The target is thymidylate kinase from Candidatus Aerophobetes: MLFISFEGIDKSGKTTQTSLLAQYLKERGHRVLKTSEPGGTKLGIKAKEILLGPSHPKMSKISELLLYLADRAEHVEKIIKPALAQGKIVISDRFADATLAYQGYGRELKMEWIEELNRIVTQDILPDITFLLDINPSLARQRGEKKDRMEQEGQSFHQRVRQGYLELAKSHPERIKIVPGEEPPQSIHLTIREILSPYLASGEQKKNSPEKARLKRASIEGSEDVI

The starting nanobody, numbered sequentially along its chain, was: QVQLVESGGALVQPGGSLRLSCAASGFTISNAILRWYRQAPGKEREWVAGMYPSLGETSYEDSVKGRFTISRDDARNTVYLQMNSLKPEDTAVYYCNVYLRRNYWGQGTQVTVSS

Backbone model:
Amino acid sequence: MLFISFEGIDKSGKTTQTSLLAQYLKERGHRVLKTSEPGGTKLGIKAKEILLGPSHPKMSKISELLLYLADRAEHVEKIIKPALAQGKIVISDRFADATLAYQGYGRELKMEWIEELNRIVTQDILPDITFLLDINPSLARQRGEKKDRMEQEGQSFHQRVRQGYLELAKSHPERIKIVPGEEPPQSIHLTIREILSPYLASGEQKKNSPEKARLKRASIEGSEDVI
Amino acid sequence: QVQLVESGGALVQPGGSLRLSCAASGFTISNAILRWYRQAPGKEREWVAGMYPSLGETSYEDSVKGRFTISRDDARNTVYLQMNSLKPEDTAVYYCNVYLRRNYWGQGTQVTVSS
């Protein structure tokens, strides 16, 4: 079992890369769950509609934070944790780092609030590895129209989010791997497979069992790694 | 302390060849992901070639396939880019990139293809 997350600003290629990785792992005989946040559960779909839809354009920052966290709490309990316990590889398009990047750095909410609430809602479960698809916000804007409330934020917001992701990667280099997102999709996929290769061998040795993975992540979370 | 020092950039005529070198210190390159990027004037930096040792694969941007070859010399701890059949559109600053837990970048070397 292995928990993988993908992070990055909108239009960074996460959907393409999660699909390529899921297919590759399935072809190698792994049981794979591909999922995403927000919207990974029935409750989460409702939260996603409120969060990203046009109905609440002036949503308060705290309301936004709490809705993302509610989505995550349900997603962890009902989807991620059971799949990991069944020995599946879980690939999540966004997870706890997204809230630190978007609500912490982007909305400038207090990081310590988000860190503590993330521990509660994730039940101390973290990805074993996180791929940050890093791309210039200018290039990301050229890839498509802004369709949801978060995508419609200004350039300075998205620049803060990108910088926030880079700071998180600097603080957690053993877990968060920066992948330059400006390469062709197949080249990015090969980089991801190369980086992931040692984790597949480790996962086969029960080193990454749900209990061991939880204890390993708790140990890493307790370190005093600061930016 | 990881350091990457590129060399070999020069002025060369169309159709010519050039070999870029990237000497690495502070780690052993044999297990790192090795890449070359380039940035032409007024353009964004683009990926050119990559070497993926655990997978045993190399990969190239379409416009350089068959003309450029990425390689390494483990004894010298050096990455190379052999560039053949150079064209004016290959004019750029070329950057060595190494992934080893994080990305490391060299300072770049200028390649100019002009008659």

All structures and outcomes below come from a computational model and remain unverified by experiment.

## L55Y

The L55Y mutant was predicted to bind far more weakly than the starting design. In the binder's CDR2, L55 had rested against the target's helical residues L190, R193 and E194, with a backbone hydrogen bond to E194. Tyrosine left the model unsure of the pose, perhaps because its long, flat ring fitted poorly there.

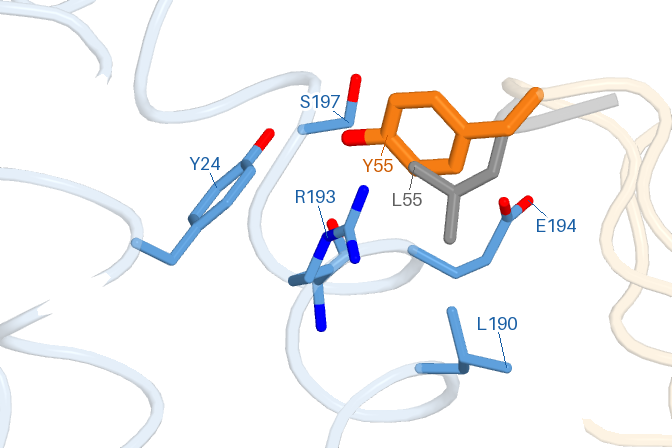
L55Y overlaid on the earlier pose, with the old side chain gray, the new one orange, and target residues including L190, R193 and E194 blue. Dashes in these pictures mark polar contacts in a single prediction; only those that persist from model to model count as bonds in the text.

## Y52H/E57D

Pairing Y52H with E57D in CDR2 also gave much weaker predicted binding. Y52 had hydrogen-bonded to the target's S187 and covered L190, T191 and E194, while E57 formed a salt bridge with R193. The shorter replacements may have fallen short of these partners, but no reliable pose emerged, and either could be responsible.

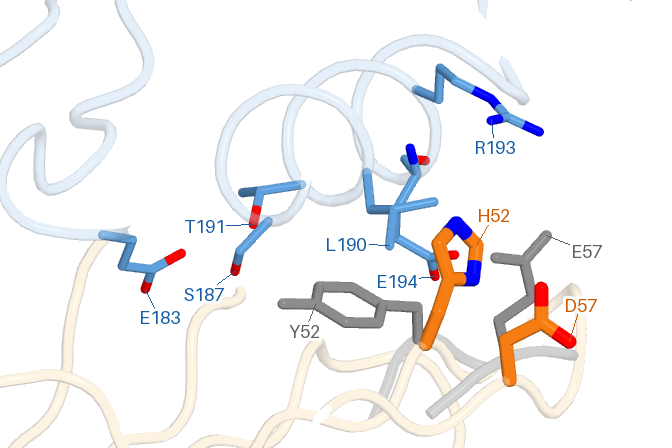
Y52H/E57D overlaid on the earlier pose, near target residues S187, L190, T191, R193 and E194.

## Y52H/N103W

Y52H/N103W was likewise expected to bind far more weakly. N103, in CDR3, had only grazed the target's I178 and P180, and the mutant could not be placed with confidence. Losing tyrosine's ring and hydroxyl at 52 is a plausible common cause, though Y52H was never tried alone.

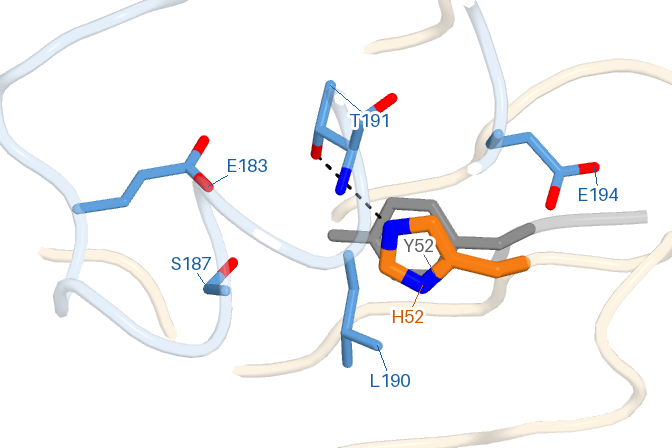
Y52H beside target residues S187, L190, T191 and E194.

## Y99F

With Y99F, in CDR3, predicted binding was about the same, and the starting design was retained. Phenylalanine kept tyrosine's contact with the target's I195 and added K177. The pose moved, and framework residue R45 gained a salt bridge to the target's E182, without any net benefit.

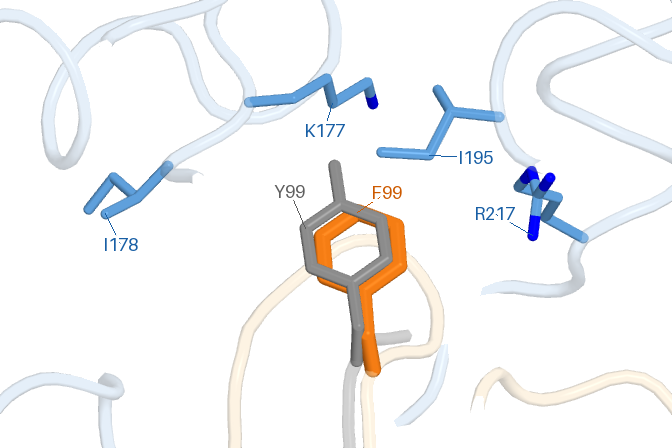
Y99F near target residues K177, I178 and I195, with the old binder overlaid on the new pose.

## L55A

Trimming the CDR2 leucine with L55A weakened predicted binding sharply and left the pose uncertain. Alanine's methyl group probably could not cover the target's L190 and the carbon stems of R193 and E194. Together with L55Y, this suggested a site suited to leucine's size and shape.

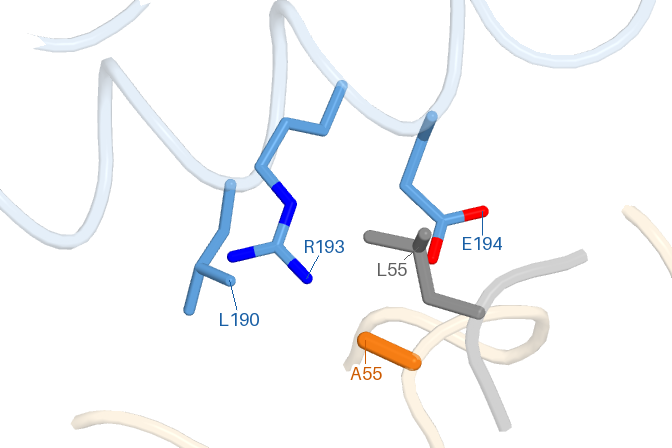
L55A beside target residues L190, R193 and E194.

## Y99W

The Y99W mutant was predicted to bind more weakly. Tyrosine had leaned on the target's I195, but tryptophan yielded no dependable pose. Since phenylalanine was tolerated, this spot may accommodate a single ring more easily than a fused pair.

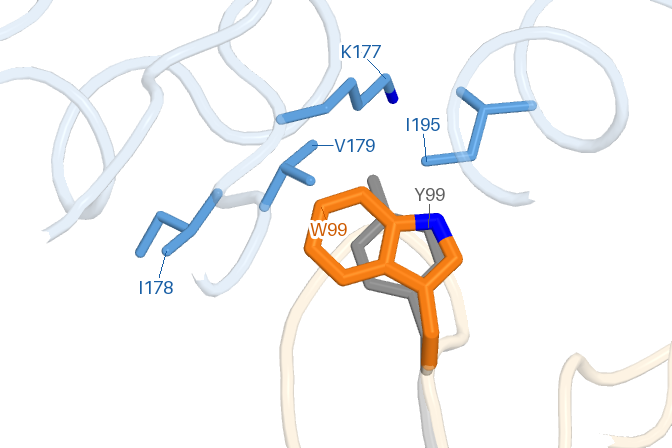
Y99W overlaid on the earlier pose, near target residues K177, I178, V179 and I195.

## S54I/L55P

Predicted binding fell steeply with S54I/L55P, in CDR2. S54 had hydrogen-bonded to the target's E194 through both side chain and backbone, and L55 through its backbone. Isoleucine has no hydroxyl, and proline lacks a backbone NH and constrains the loop. Either could have mattered, and the mutant's placement was unresolved.

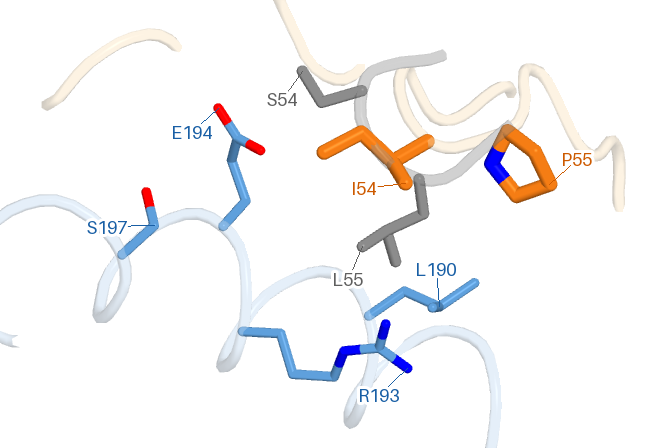
S54I/L55P beside target residues L190, R193, E194 and S197.

## S54R/R101L

S54R/R101L was predicted to bind more tightly and became the best design so far. In a shifted pose, R54 gave up serine's side-chain hydrogen bond to the target's E194 but kept the backbone one, and lay along E194, S197 and P198. In CDR3, L101 only brushed the target's P173, E174 and K177, as R101 had.

Arginine's longer reach may have helped, as may removing a positive charge near K177. Neither mutation was tested separately.

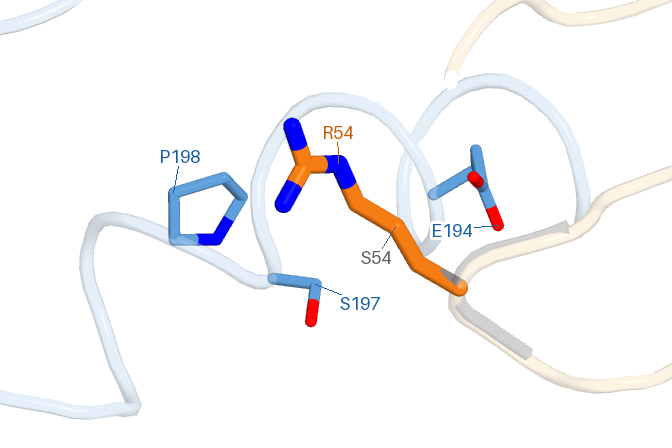
S54R beside target residues E194, S197 and P198.

## Y99F on the new background

Added to S54R/R101L, Y99F left predicted binding essentially unchanged and was not kept. Tyrosine had touched the target's K177 and I195, whereas phenylalanine touched only I195, and the binder's R35 lost contact with the target's P180. Again, the hydroxyl seemed dispensable.

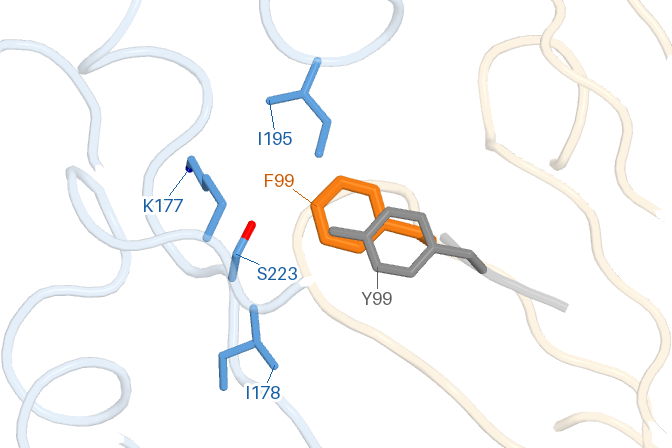
Y99F near target residues K177, I178 and I195.

## P53E

P53E, in CDR2, was expected to bind more weakly than the best design so far. Proline's packing against the target's E194 gave way to a backbone hydrogen bond, and neighboring R54 lost contact with the target's S197. The new bond apparently did not compensate, and an acid near E194 may have added repulsion.

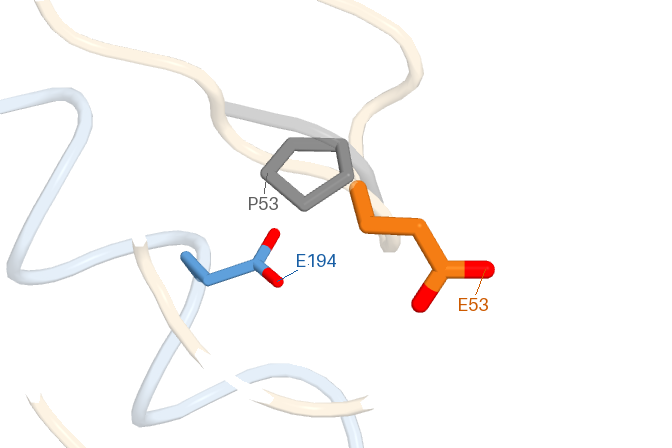
P53E beside target residue E194.

## P53T

Weaker binding was also predicted for P53T. It made the same trade, gaining a backbone hydrogen bond to the target's E194 while R54 left S197. Because threonine is uncharged, repulsion could not explain both results. More likely, proline's rigid ring held CDR2 in a useful shape.

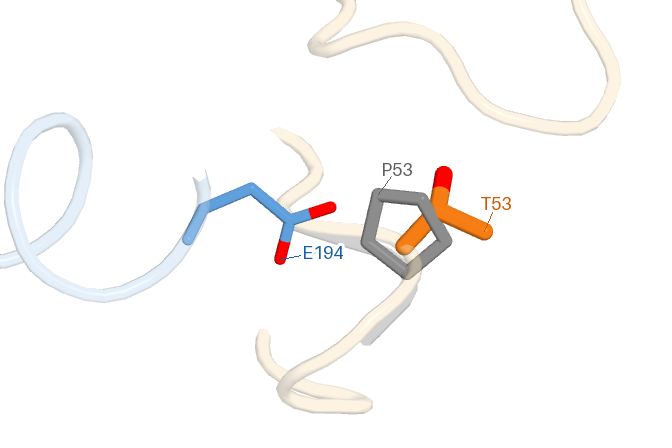
P53T beside target residue E194.

## I33W/R54Y

The I33W/R54Y mutant was predicted to bind far more weakly. I33, in CDR1, had nestled against the target's T191, E194 and I195, with R54 extending along the same helix. Bulky rings may have crowded this surface, but without a trustworthy pose their effects could not be separated.

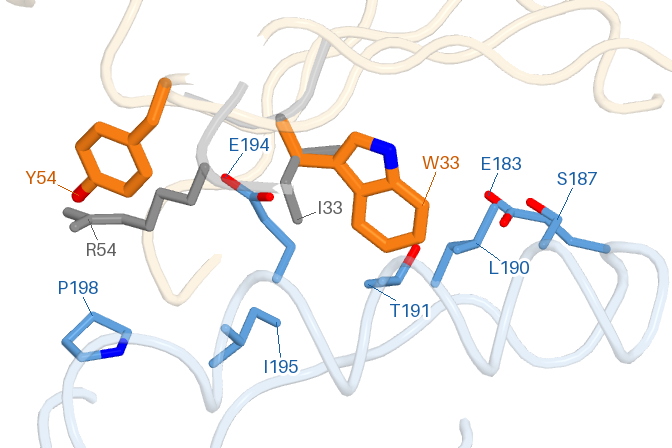
I33W/R54Y overlaid on the earlier pose, near target residues T191, E194, I195 and P198.

## N103H

N103H was predicted to tighten binding and was carried forward. By this stage, N103 in CDR3 hydrogen-bonded to the backbone of the target's I178, on a strand. Histidine preserved that bond and added packing against I178 and P180. Its small polar ring probably suited a site offering both exposed backbone and nonpolar side chains.

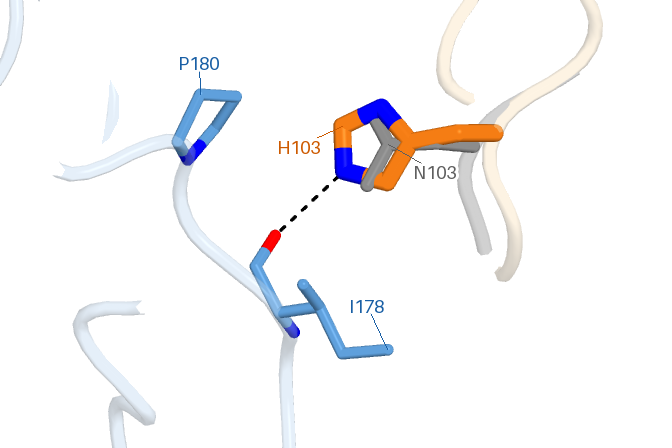
N103H beside target residues I178 and P180.

## I33V/Y99R

Combining I33V with Y99R gave far weaker predicted binding than the best design so far. The shorter valine kept the target's E194 but lost T191 and I195. R99 left I195 to pack on I178 and hydrogen-bond to its backbone.

As the pose shifted, the binder's H103 lost its hold on I178, and R35 lost P180. Uncovering I195 and displacing histidine both looked costly, though neither mutation can take the blame alone.

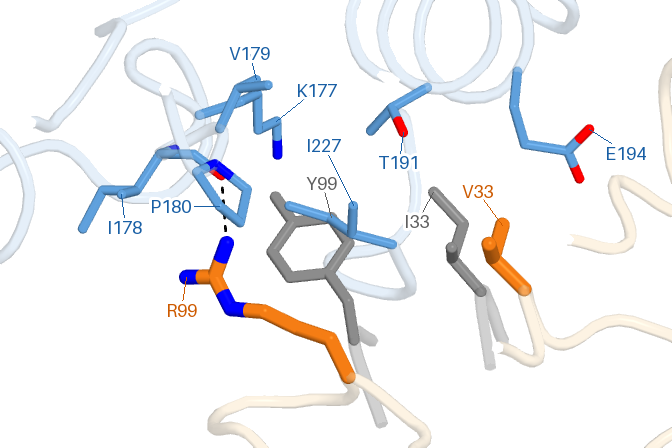
I33V/Y99R near target residues I178, P180, T191 and E194.

## L55Y on the new background

Retested alongside S54R/R101L/N103H, L55Y was again expected to bind much more weakly. Leucine had still been covering the target's L190, R193 and E194, and tyrosine again produced no convincing pose. Gains elsewhere had not made this position more forgiving.

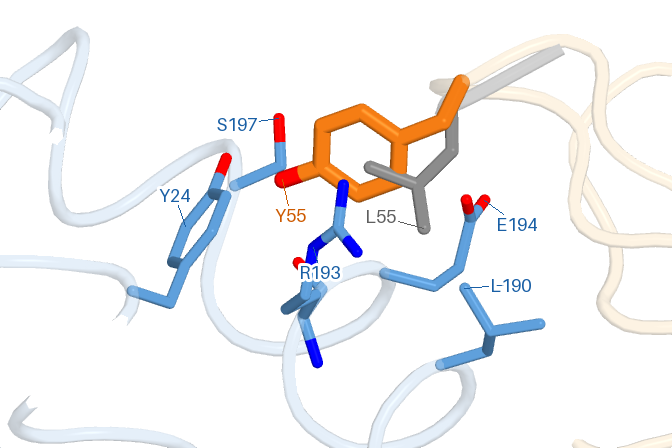
L55Y overlaid on the earlier pose, near target residues L190, R193 and E194.

## I33R

I33R caused a large drop in predicted binding. Arginine touched the same target residues as isoleucine, T191, E194 and I195, but formed no salt bridge with E194. The binder shifted: R35 lost P180, P53 lost E194, and Y99 moved from I195 to I178. A long, charged side chain seemed to fit poorly enough to disturb the surrounding interface.

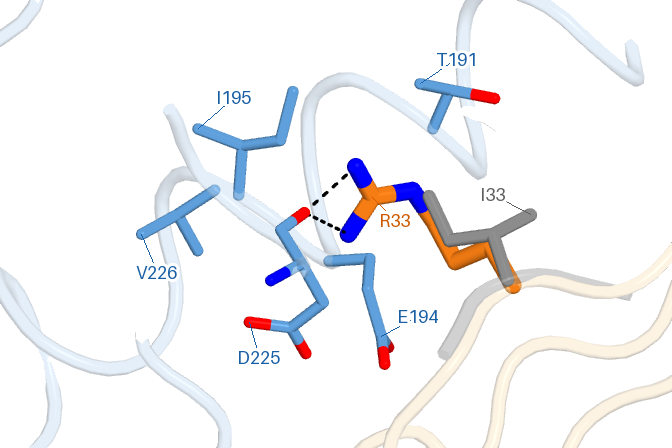
I33R near target residues T191, E194 and I195, with the old binder overlaid on the new pose.

## L34K

The L34K mutant, in CDR1, was predicted to bind more tightly and was kept. Neither leucine nor lysine made a stable contact with the target. The pose shifted and P53 stopped packing against the target's E194, so the contacts do not explain the gain.

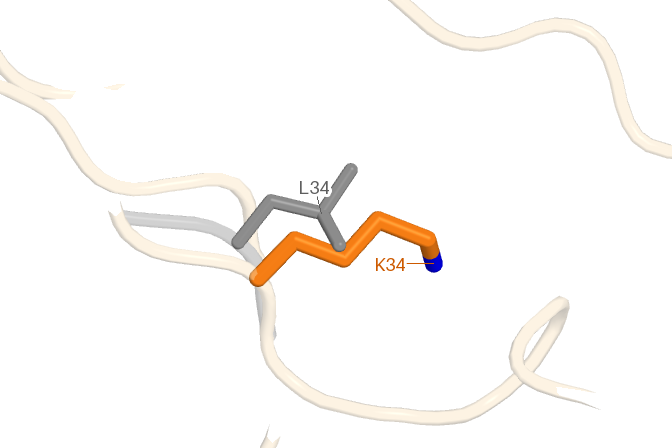
L34K, with no target residue close enough to be drawn.

## The final design

The best design overall carried L34K/S54R/R101L/N103H and was predicted to bind far more tightly than the start, with a confidently modelled interface.

Its sequence was: QVQLVESGGALVQPGGSLRLSCAASGFTISNAIKRWYRQAPGKEREWVAGMYPRLGETSYEDSVKGRFTISRDDARNTVYLQMNSLKPEDTAVYYCNVYLLRHYWGQGTQVTVSS

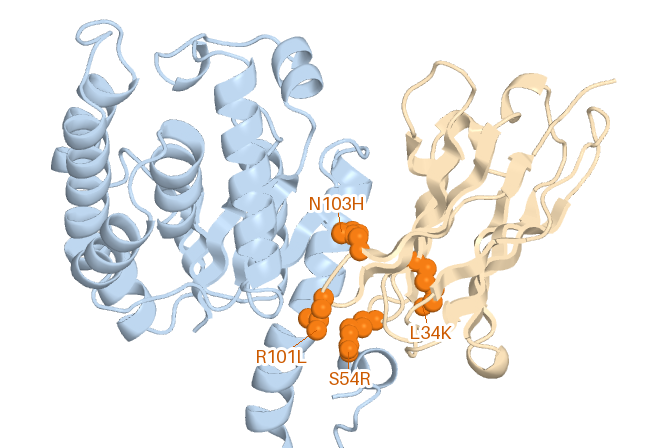
The final complex, with the target pale blue, the binder pale orange, and side chains that differ from the start as orange spheres.

## What this target wants

The predictions favor a close fit along the target's helix from S187 to P198. On the binder, that means a mid-sized aliphatic residue at both I33 and L55, tyrosine at 52 to reach S187, and proline at 53. Backbone hydrogen bonds from 54 and 55 hold the target's E194. Arginine at 54 extends toward P198, although its benefit was seen only together with R101L.

At the neighboring strand, they favor a single aromatic ring at binder position 99, against the target's I195, and histidine at 103 to bond to I178's backbone and cover P180. The binder's R35, Y37, R45 and W47 meet the target's E182 to P184 loop through salt bridges, hydrogen bonding and packing, but were never varied. Lysine at 34 is favored for unclear reasons.

The predictions argue against tyrosine or alanine at 55, arginine at 33, tryptophan at 99, and glutamate or threonine at 53. Histidine at 52 is also suspect. A new hydrogen bond was no guarantee of progress when existing packing was lost.